The starting design was a nanobody modelled against PTS fructose transporter subunit IIA from Enterobacteriaceae, with all three CDRs at the interface. All structures and binding effects described here were computed, not measured.

Target sequence: MAALTASCIDLNIQGNGAYSVLKQLATMALQNGFITDSHQFLQTLLLREKMHSTGFGSGVAVPHGKSACVKQPFVLFARKAQAIDWKASDGEDVNCWICLGVPQSGEEDQVKIIGTLCRKIIHQDFIHQLQQGDADQVLALLNQTLSS

Starting nanobody sequence: QVQLQESGGGLVQAGGSLRLSCAASERLSRFKFMGWFRQGPGKEREFAAAINLALDYTYYADSVKGRFTISRDNDKNTVYLQMNSLKPDDTAVYYCAATRGRRRLSGVGPEEYEYWGQGTQVTVSS

Computed backbone of the complex, before any changes:
Amino acid sequence: MAALTASCIDLNIQGNGAYSVLKQLATMALQNGFITDSHQFLQTLLLREKMHSTGFGSGVAVPHGKSACVKQPFVLFARKAQAIDWKASDGEDVNCWICLGVPQSGEEDQVKIIGTLCRKIIHQDFIHQLQQGDADQVLALLNQTLSS
Amino acid sequence: QVQLQESGGGLVQAGGSLRLSCAASERLSRFKFMGWFRQGPGKEREFAAAINLALDYTYYADSVKGRFTISRDNDKNTVYLQMNSLKPDDTAVYYCAATRGRRRLSGVGPEEYEYWGQGTQVTVSS
């Protein structure tokens, strides 16, 4: 997986619902050249949320999907000032999204990346940095966490 | 309120296999983790396996890695524990547990789980 760049981070996304957030994430993936079809990737993200909300807790969700339109594994981060309902099991609204896309053959990469996130999200410092850091701080945090 | 019903326990010879089921009384999407704990004769209850249901990530105790597999079926509100290559040391009462995860949790500690089944006996004979 290539390192995240500044274009992978958006700390002020807009919208008032899951569809609009997921659409912005798919648009970011397309603009970064990670996917060939933003509509197809958006549908993948929507179907995944429908199976089980990716709201991990503490205001963080991890929308993710495996799709043929994904060229290589990628991660994006988005933050919103006003949290919105993501149906997280802890009852907390979500204002941070770590979005993961993998190619159709990328299940092992998906498992590795999600496992890494599961181990980090339990730490209050990690959550705080995602929620309060500026773009450079969040970028450095995610690259340190996810890059080998 | 929340009910967890285990099934699939029994007597099996060493080297054999069993599949445990845990049916929940509500949708699995209402839980962050579901897992299996076990208590052998004269021992404390110990972690065996768990799944983070939001992210589909699985956790295993070292003693069962490679032999046990946890999985889920959302349509049936059920989590499974496939137990292969069973050993006499696997003899225990197996408990299903679930939590909504209202705090940051590791997923492997029994104190983290709010809801528990009644247990199902697994006995592995030599």

Residues are numbered sequentially along each chain, not by an antibody scheme. In CDR2, Leu55 and Tyr57 lay against a patch formed by target Val62, Gly115 and Cys118, while the backbones of Leu53 and Ala54 hydrogen-bonded to target His52 and Arg48, respectively. Lys32 of CDR1 and framework Arg72 and Asn74 bonded to the target stretch from Met51 to Phe56. In CDR3, the Arg100 backbone bonded to target Ser89, and Arg104 rested on target Ile122, His123 and Gln124.

The first mutant carried histidine in place of both Ser29, which grazed target His52 and Ser89, and Ala54, which bonded to target Arg48 and leaned on Thr54. It came out far behind the starting design in the prediction. No reliable pose emerged, and the two substitutions could not be judged separately.

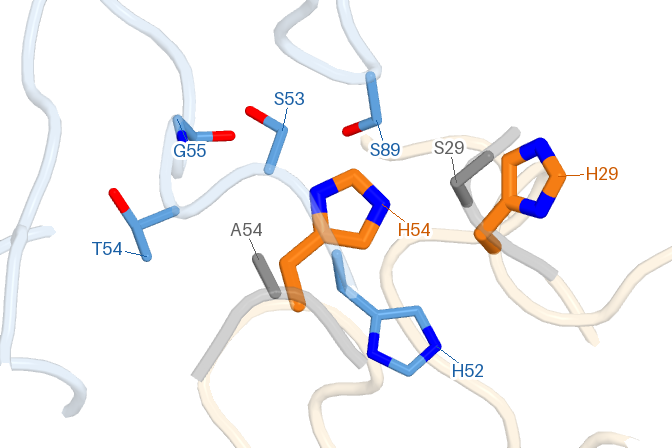
Histidine in place of Ser29 and Ala54 near target His52, Thr54 and Ser89, with old side chains gray, new ones orange and target residues blue. Only one of the repeated predictions is pictured each time, with dashes for its possible hydrogen bonds; the description keeps to bonds found in a majority of the models.

Phenylalanine in place of Tyr57 altered the ring lying on target Gly115 and Cys118. Predicted binding was weaker. The hydroxyl may have been useful, but the pose was too uncertain to show how.

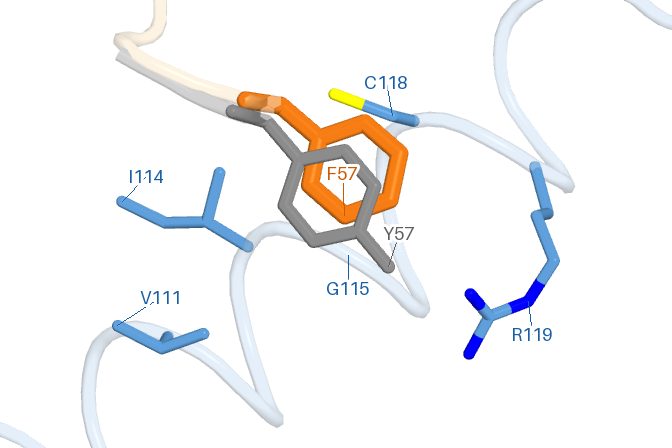
Phenylalanine in place of Tyr57, with target Ile114, Gly115 and Cys118.

A CDR3 mutant combined threonine in place of Leu105, which brushed target Ile122, with lysine in place of Gly109, which had no consistent target contact. The pair was predicted to be beneficial, and this mutant became the running best. Thr105 still only brushed target Ile122, and Lys109 found no lasting partner. An effect on loop conformation was possible, but neither substitution could be credited alone.

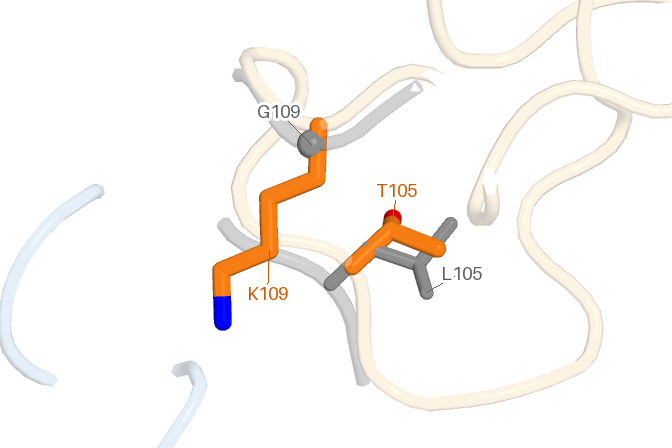
Threonine in place of Leu105 and lysine in place of Gly109, with no target residue close enough to draw.

Glutamine in place of Phe31, at the margin of target His52 and Ser89, was paired with glutamate in place of Pro110, which lacked a stable target contact. The mutant underperformed the running best in silico. It could not be placed with confidence, leaving the responsible substitution unknown.

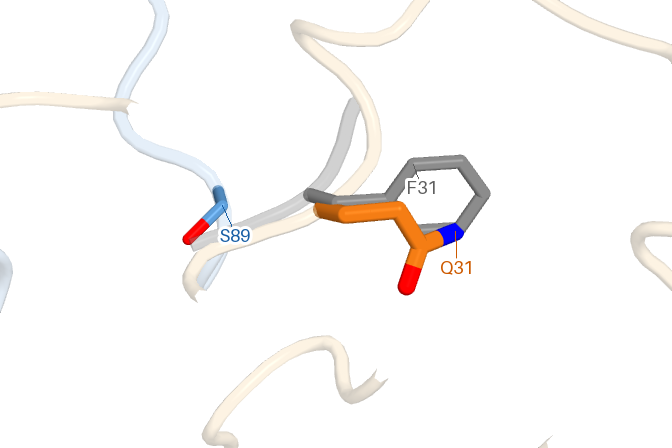
Glutamine in place of Phe31, with target Ser89.

Leucine in place of Ser29 enlarged a CDR1 residue in light contact with target His52, Lys87 and Ser89. This was predicted to destabilize the complex greatly. No dependable pose was obtained, although the loop may have needed a small side chain here.

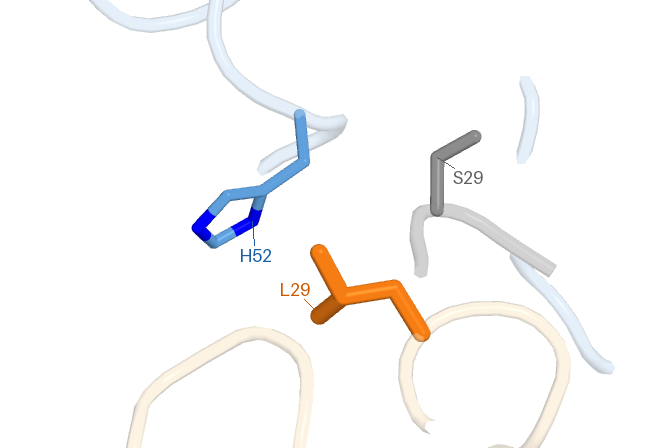
Leucine in place of Ser29, with target His52.

Asparagine in place of Phe31 removed the ring that skimmed target His52 and Ser89. The mutant came out behind in the prediction. Asn31 skimmed only Ser89. Elsewhere, Lys32 lost its bond to the target Phe56 backbone, and Leu53 and Tyr57 lost their packing against target His52 and Ile114, respectively. The ring may therefore have helped position neighboring binder residues.

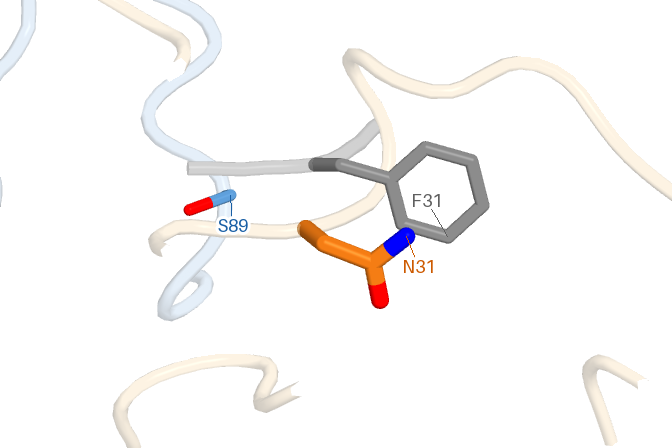
Asparagine in place of Phe31, with target Ser89.

Tyrosine in place of Asn52 introduced a ring at a CDR2 position just touching target Phe56 and Cys118. Predicted binding was much weaker. The pose was unresolved, so crowding beside the hydrophobic patch remained only a possible explanation.

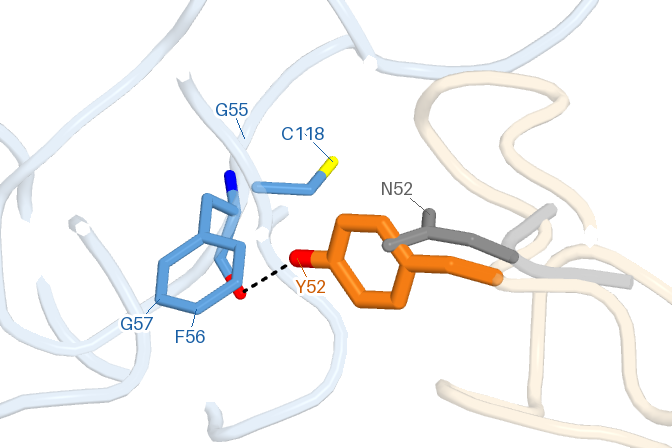
Tyrosine in place of Asn52, with target Gly55, Phe56, Gly57 and Cys118.

Serine in place of Gly101 added a side chain where CDR3 grazed target Asp90. It was predicted to be strongly deleterious, and no trustworthy pose was found. Glycine allows backbone angles that other residues disfavor, and the loop may have relied on that freedom.

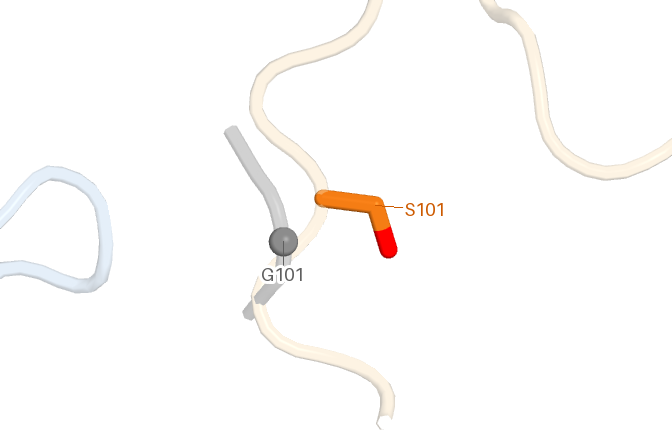
Serine in place of Gly101, with no target residue close enough to draw.

Asparagine in place of Thr99 changed a CDR3 residue with no persistent target contact. The mutant came out far ahead in the prediction and became the running best, retaining Thr105 and Lys109. Asn99 made no persistent contact either, so direct interaction did not explain the gain. Its amide may have supported the loop and helped orient the adjacent Arg100.

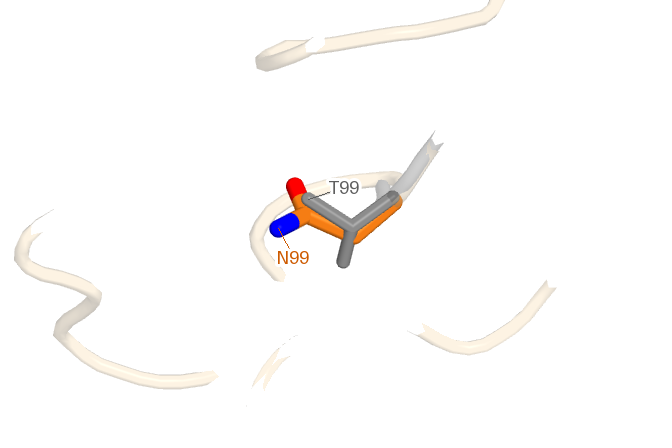
Asparagine in place of Thr99, with no target residue close enough to draw.

Isoleucine in place of Phe31, whose backbone now bonded to target His52, was combined with serine in place of Gly101, still grazing target Asp90. The mutant underperformed by a wide margin in silico and had no well-defined pose. Ser101 alone had been unfavorable earlier, so the contribution of isoleucine was unclear.

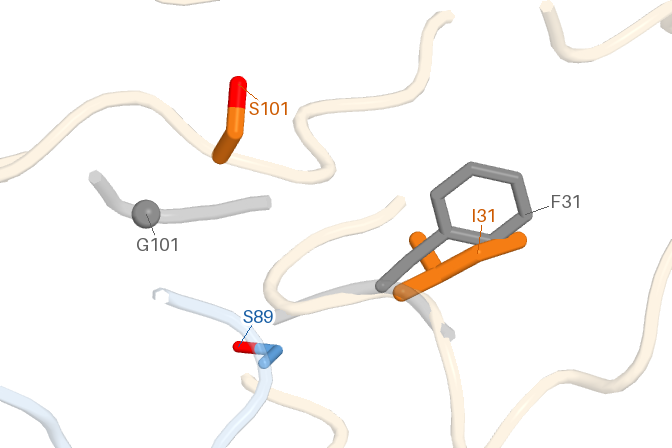
Isoleucine in place of Phe31 and serine in place of Gly101, with target Ser89.

Another mutant had glycine in place of Ala54, whose backbone bonded to target Arg48, and phenylalanine in place of Tyr57, which now covered target Val111, Ile114, Gly115 and Cys118. Together they were predicted to destabilize the complex markedly. Both new residues kept those contacts, which left the loss unexplained. Added backbone flexibility, the missing hydroxyl or both could have contributed.

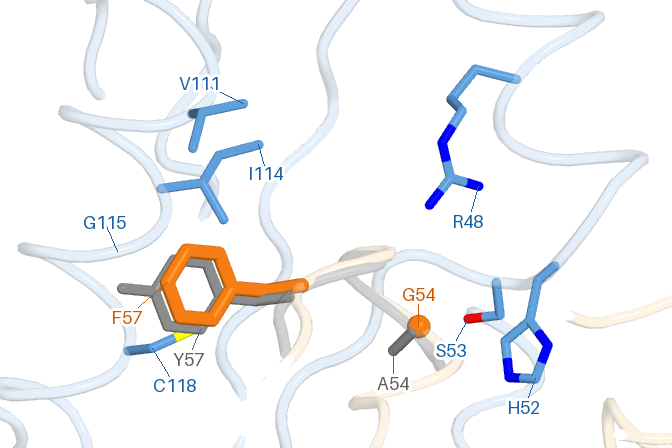
Glycine in place of Ala54 and phenylalanine in place of Tyr57, with target Arg48, Val111, Ile114, Gly115 and Cys118.

Glutamine in place of Phe31 was then introduced alone, at the position whose backbone bonded to target His52. Predicted binding was far weaker. Gln31 lacked that bond and made only glancing contact with target Ser89. As with asparagine, a polar amide seemed unable to supply the support of the aromatic ring.

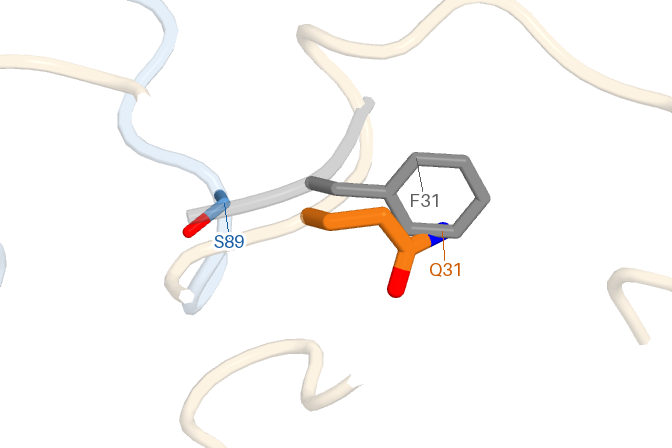
Glutamine in place of Phe31 as a single substitution, with target Ser89.

Isoleucine in place of Leu55 reshaped the side chain nestled among target Phe56, Val62, Ile114 and Cys118. The substitution was predicted to be highly deleterious. Ile55 kept these partners and added target His64, while binder Asp56 gained a salt bridge to target Arg48. The contacts thus did not account for the result, although branching nearer the backbone may have strained the loop.

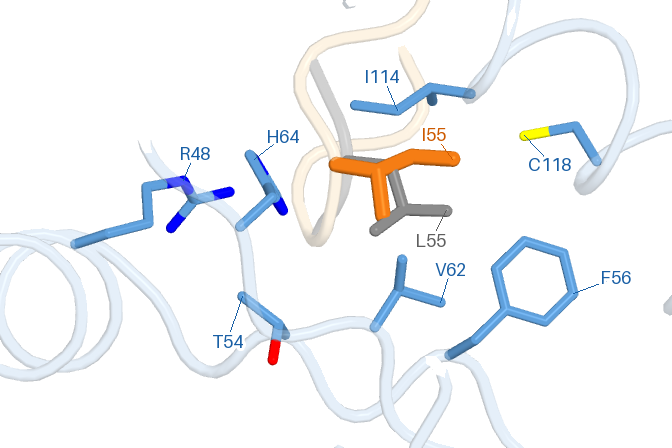
Isoleucine in place of Leu55, with target Phe56, Val62, His64, Ile114 and Cys118.

Tryptophan in place of Leu28 enlarged a residue that scarcely reached target His52. This mutant came out well behind the running best in the prediction. Trp28 hydrogen-bonded to that histidine, the Leu53 backbone bonded to target Arg48, and binder Asp56 engaged target Arg48 and His64. However, Arg72 lost its bond to target His52, and Arg104 its packing against target Gln124. The indole may have displaced a better partner for the histidine.

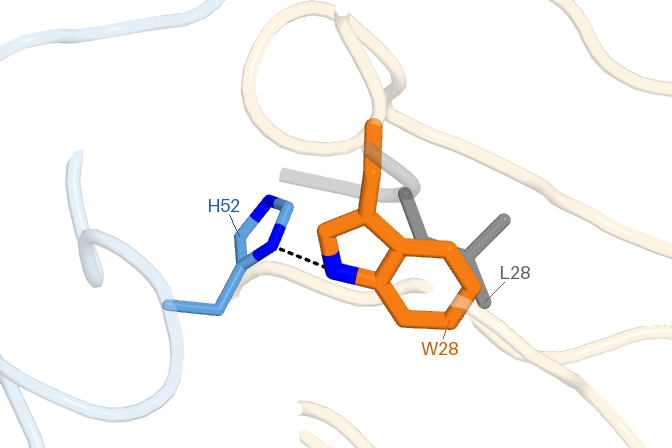
Tryptophan in place of Leu28, with target His52.

Glutamine in place of Ala54 lengthened the residue whose backbone bonded to target Arg48. Much weaker binding was predicted, and the pose was uncertain. Together with the histidine and glycine double mutants, this suggested that alanine balanced small size with backbone restraint.

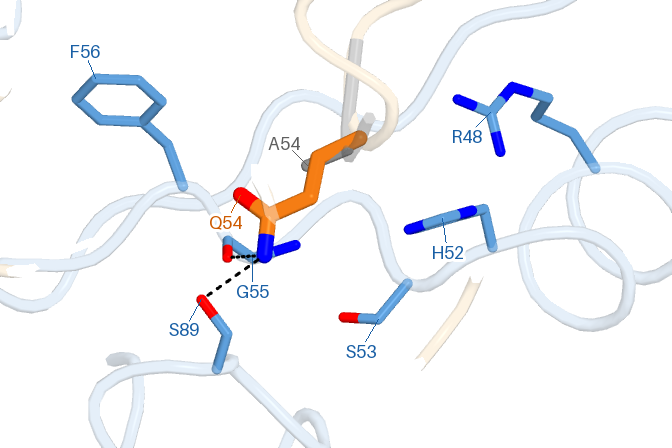
Glutamine in place of Ala54, with target Arg48, His52 and Phe56.

Asparagine in place of Leu53 put a polar group where leucine had rested on target His52. The mutant greatly underperformed in silico. Asn53 still lay against the histidine and gained a backbone bond to target Arg48, while binder Asp56 formed a salt bridge to that arginine and a hydrogen bond to target His64. Arg72 again lost its bond to target His52, suggesting that this rearrangement was a poor exchange.

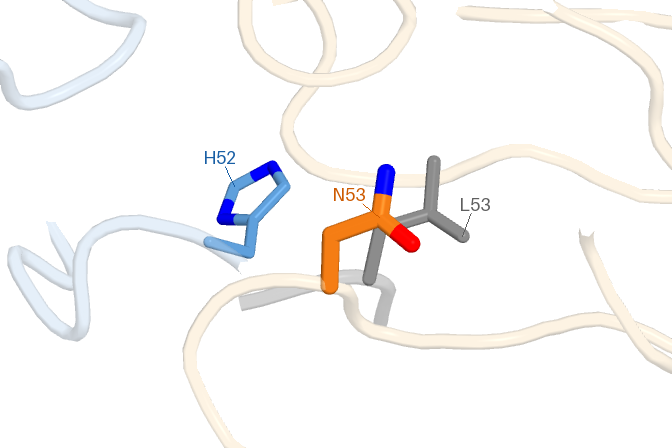
Asparagine in place of Leu53, with target His52.

Tyrosine in place of Leu53 brought an aromatic ring to the same contact with target His52. It was predicted to destabilize the complex severely. The packing persisted, the Ser29 and Phe31 backbones bonded to target Ser89, and binder Asn52 met target Phe56. Yet Phe31 and Lys32 lost their bonds to target His52 and Phe56, and Tyr57 no longer packed against target Ile114. The larger side chain may have shifted how the loops were seated.

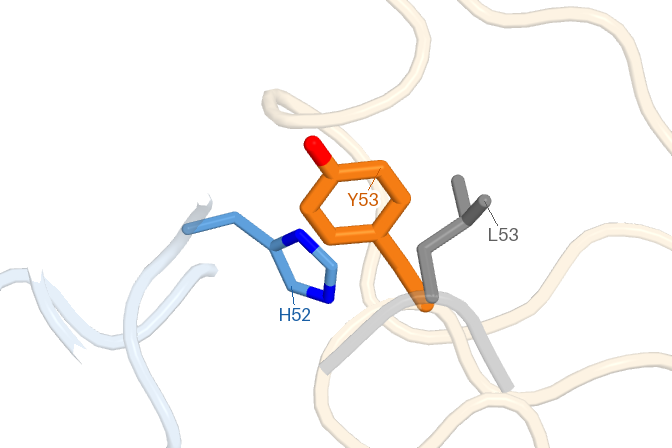
Tyrosine in place of Leu53, with target His52.

Tryptophan in place of Ser29 added bulk where serine had lightly touched target His52 and Ser89. The mutant fell far behind in the prediction. Trp29 lay against the histidine, a contact that did not explain the loss. As with leucine and the histidine double mutant, the result was consistent with a preference for a small residue.

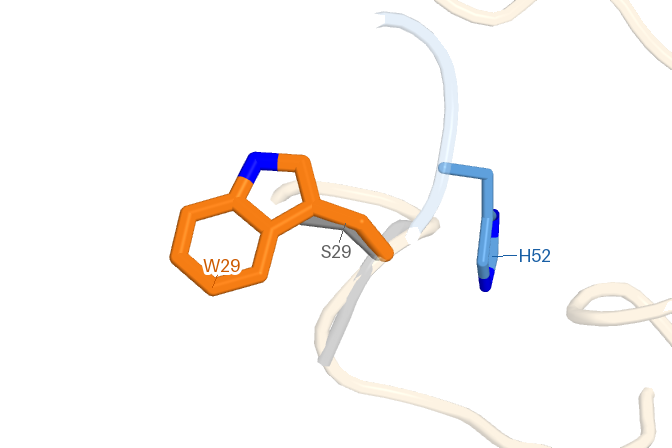
Tryptophan in place of Ser29, with target His52.

The best design overall carried asparagine in place of Thr99, threonine in place of Leu105 and lysine in place of Gly109. It far outperformed the starting design in silico, and its interface was predicted with moderate confidence.

Final nanobody sequence: QVQLQESGGGLVQAGGSLRLSCAASERLSRFKFMGWFRQGPGKEREFAAAINLALDYTYYADSVKGRFTISRDNDKNTVYLQMNSLKPDDTAVYYCAANRGRRRTSGVKPEEYEYWGQGTQVTVSS

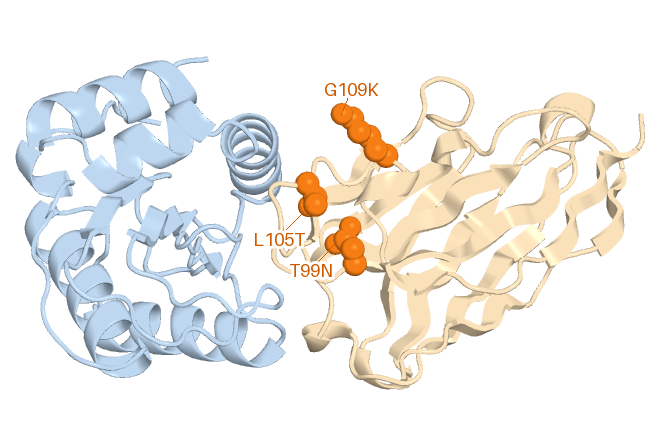
The final complex, with the target pale blue, the binder pale orange and the side chains that differ from the start as orange spheres.

Against this target, the predictions favored a hydrophobic CDR2 anchor: Leu55 on target Phe56, Val62, Ile114 and Cys118, and Tyr57, with its hydroxyl, along the target helix from Val111 to Cys118. They favored surrounding target His52 with aliphatic Leu53, a hydrogen bond from framework Arg72 and the backbone of aromatic Phe31. The Ala54 backbone bonded to target Arg48, Lys32 to target Phe56 and Ser89, and the Arg100 backbone to target Ser89 and Asp90, while the long Arg104 side chain reached target Ile122 and Gln124.

The predictions also favored keeping Ser29, Ala54 and Gly101 small. They disfavored large aromatics at binder positions 28, 52 and 53, amides at 31 and 53, and isoleucine at 55. Extra contacts, including the salt bridge to target Arg48, did not by themselves signal stronger predicted binding. The computed gains came from polar CDR3 substitutions with little or no target contact, made while the main interface residues were retained.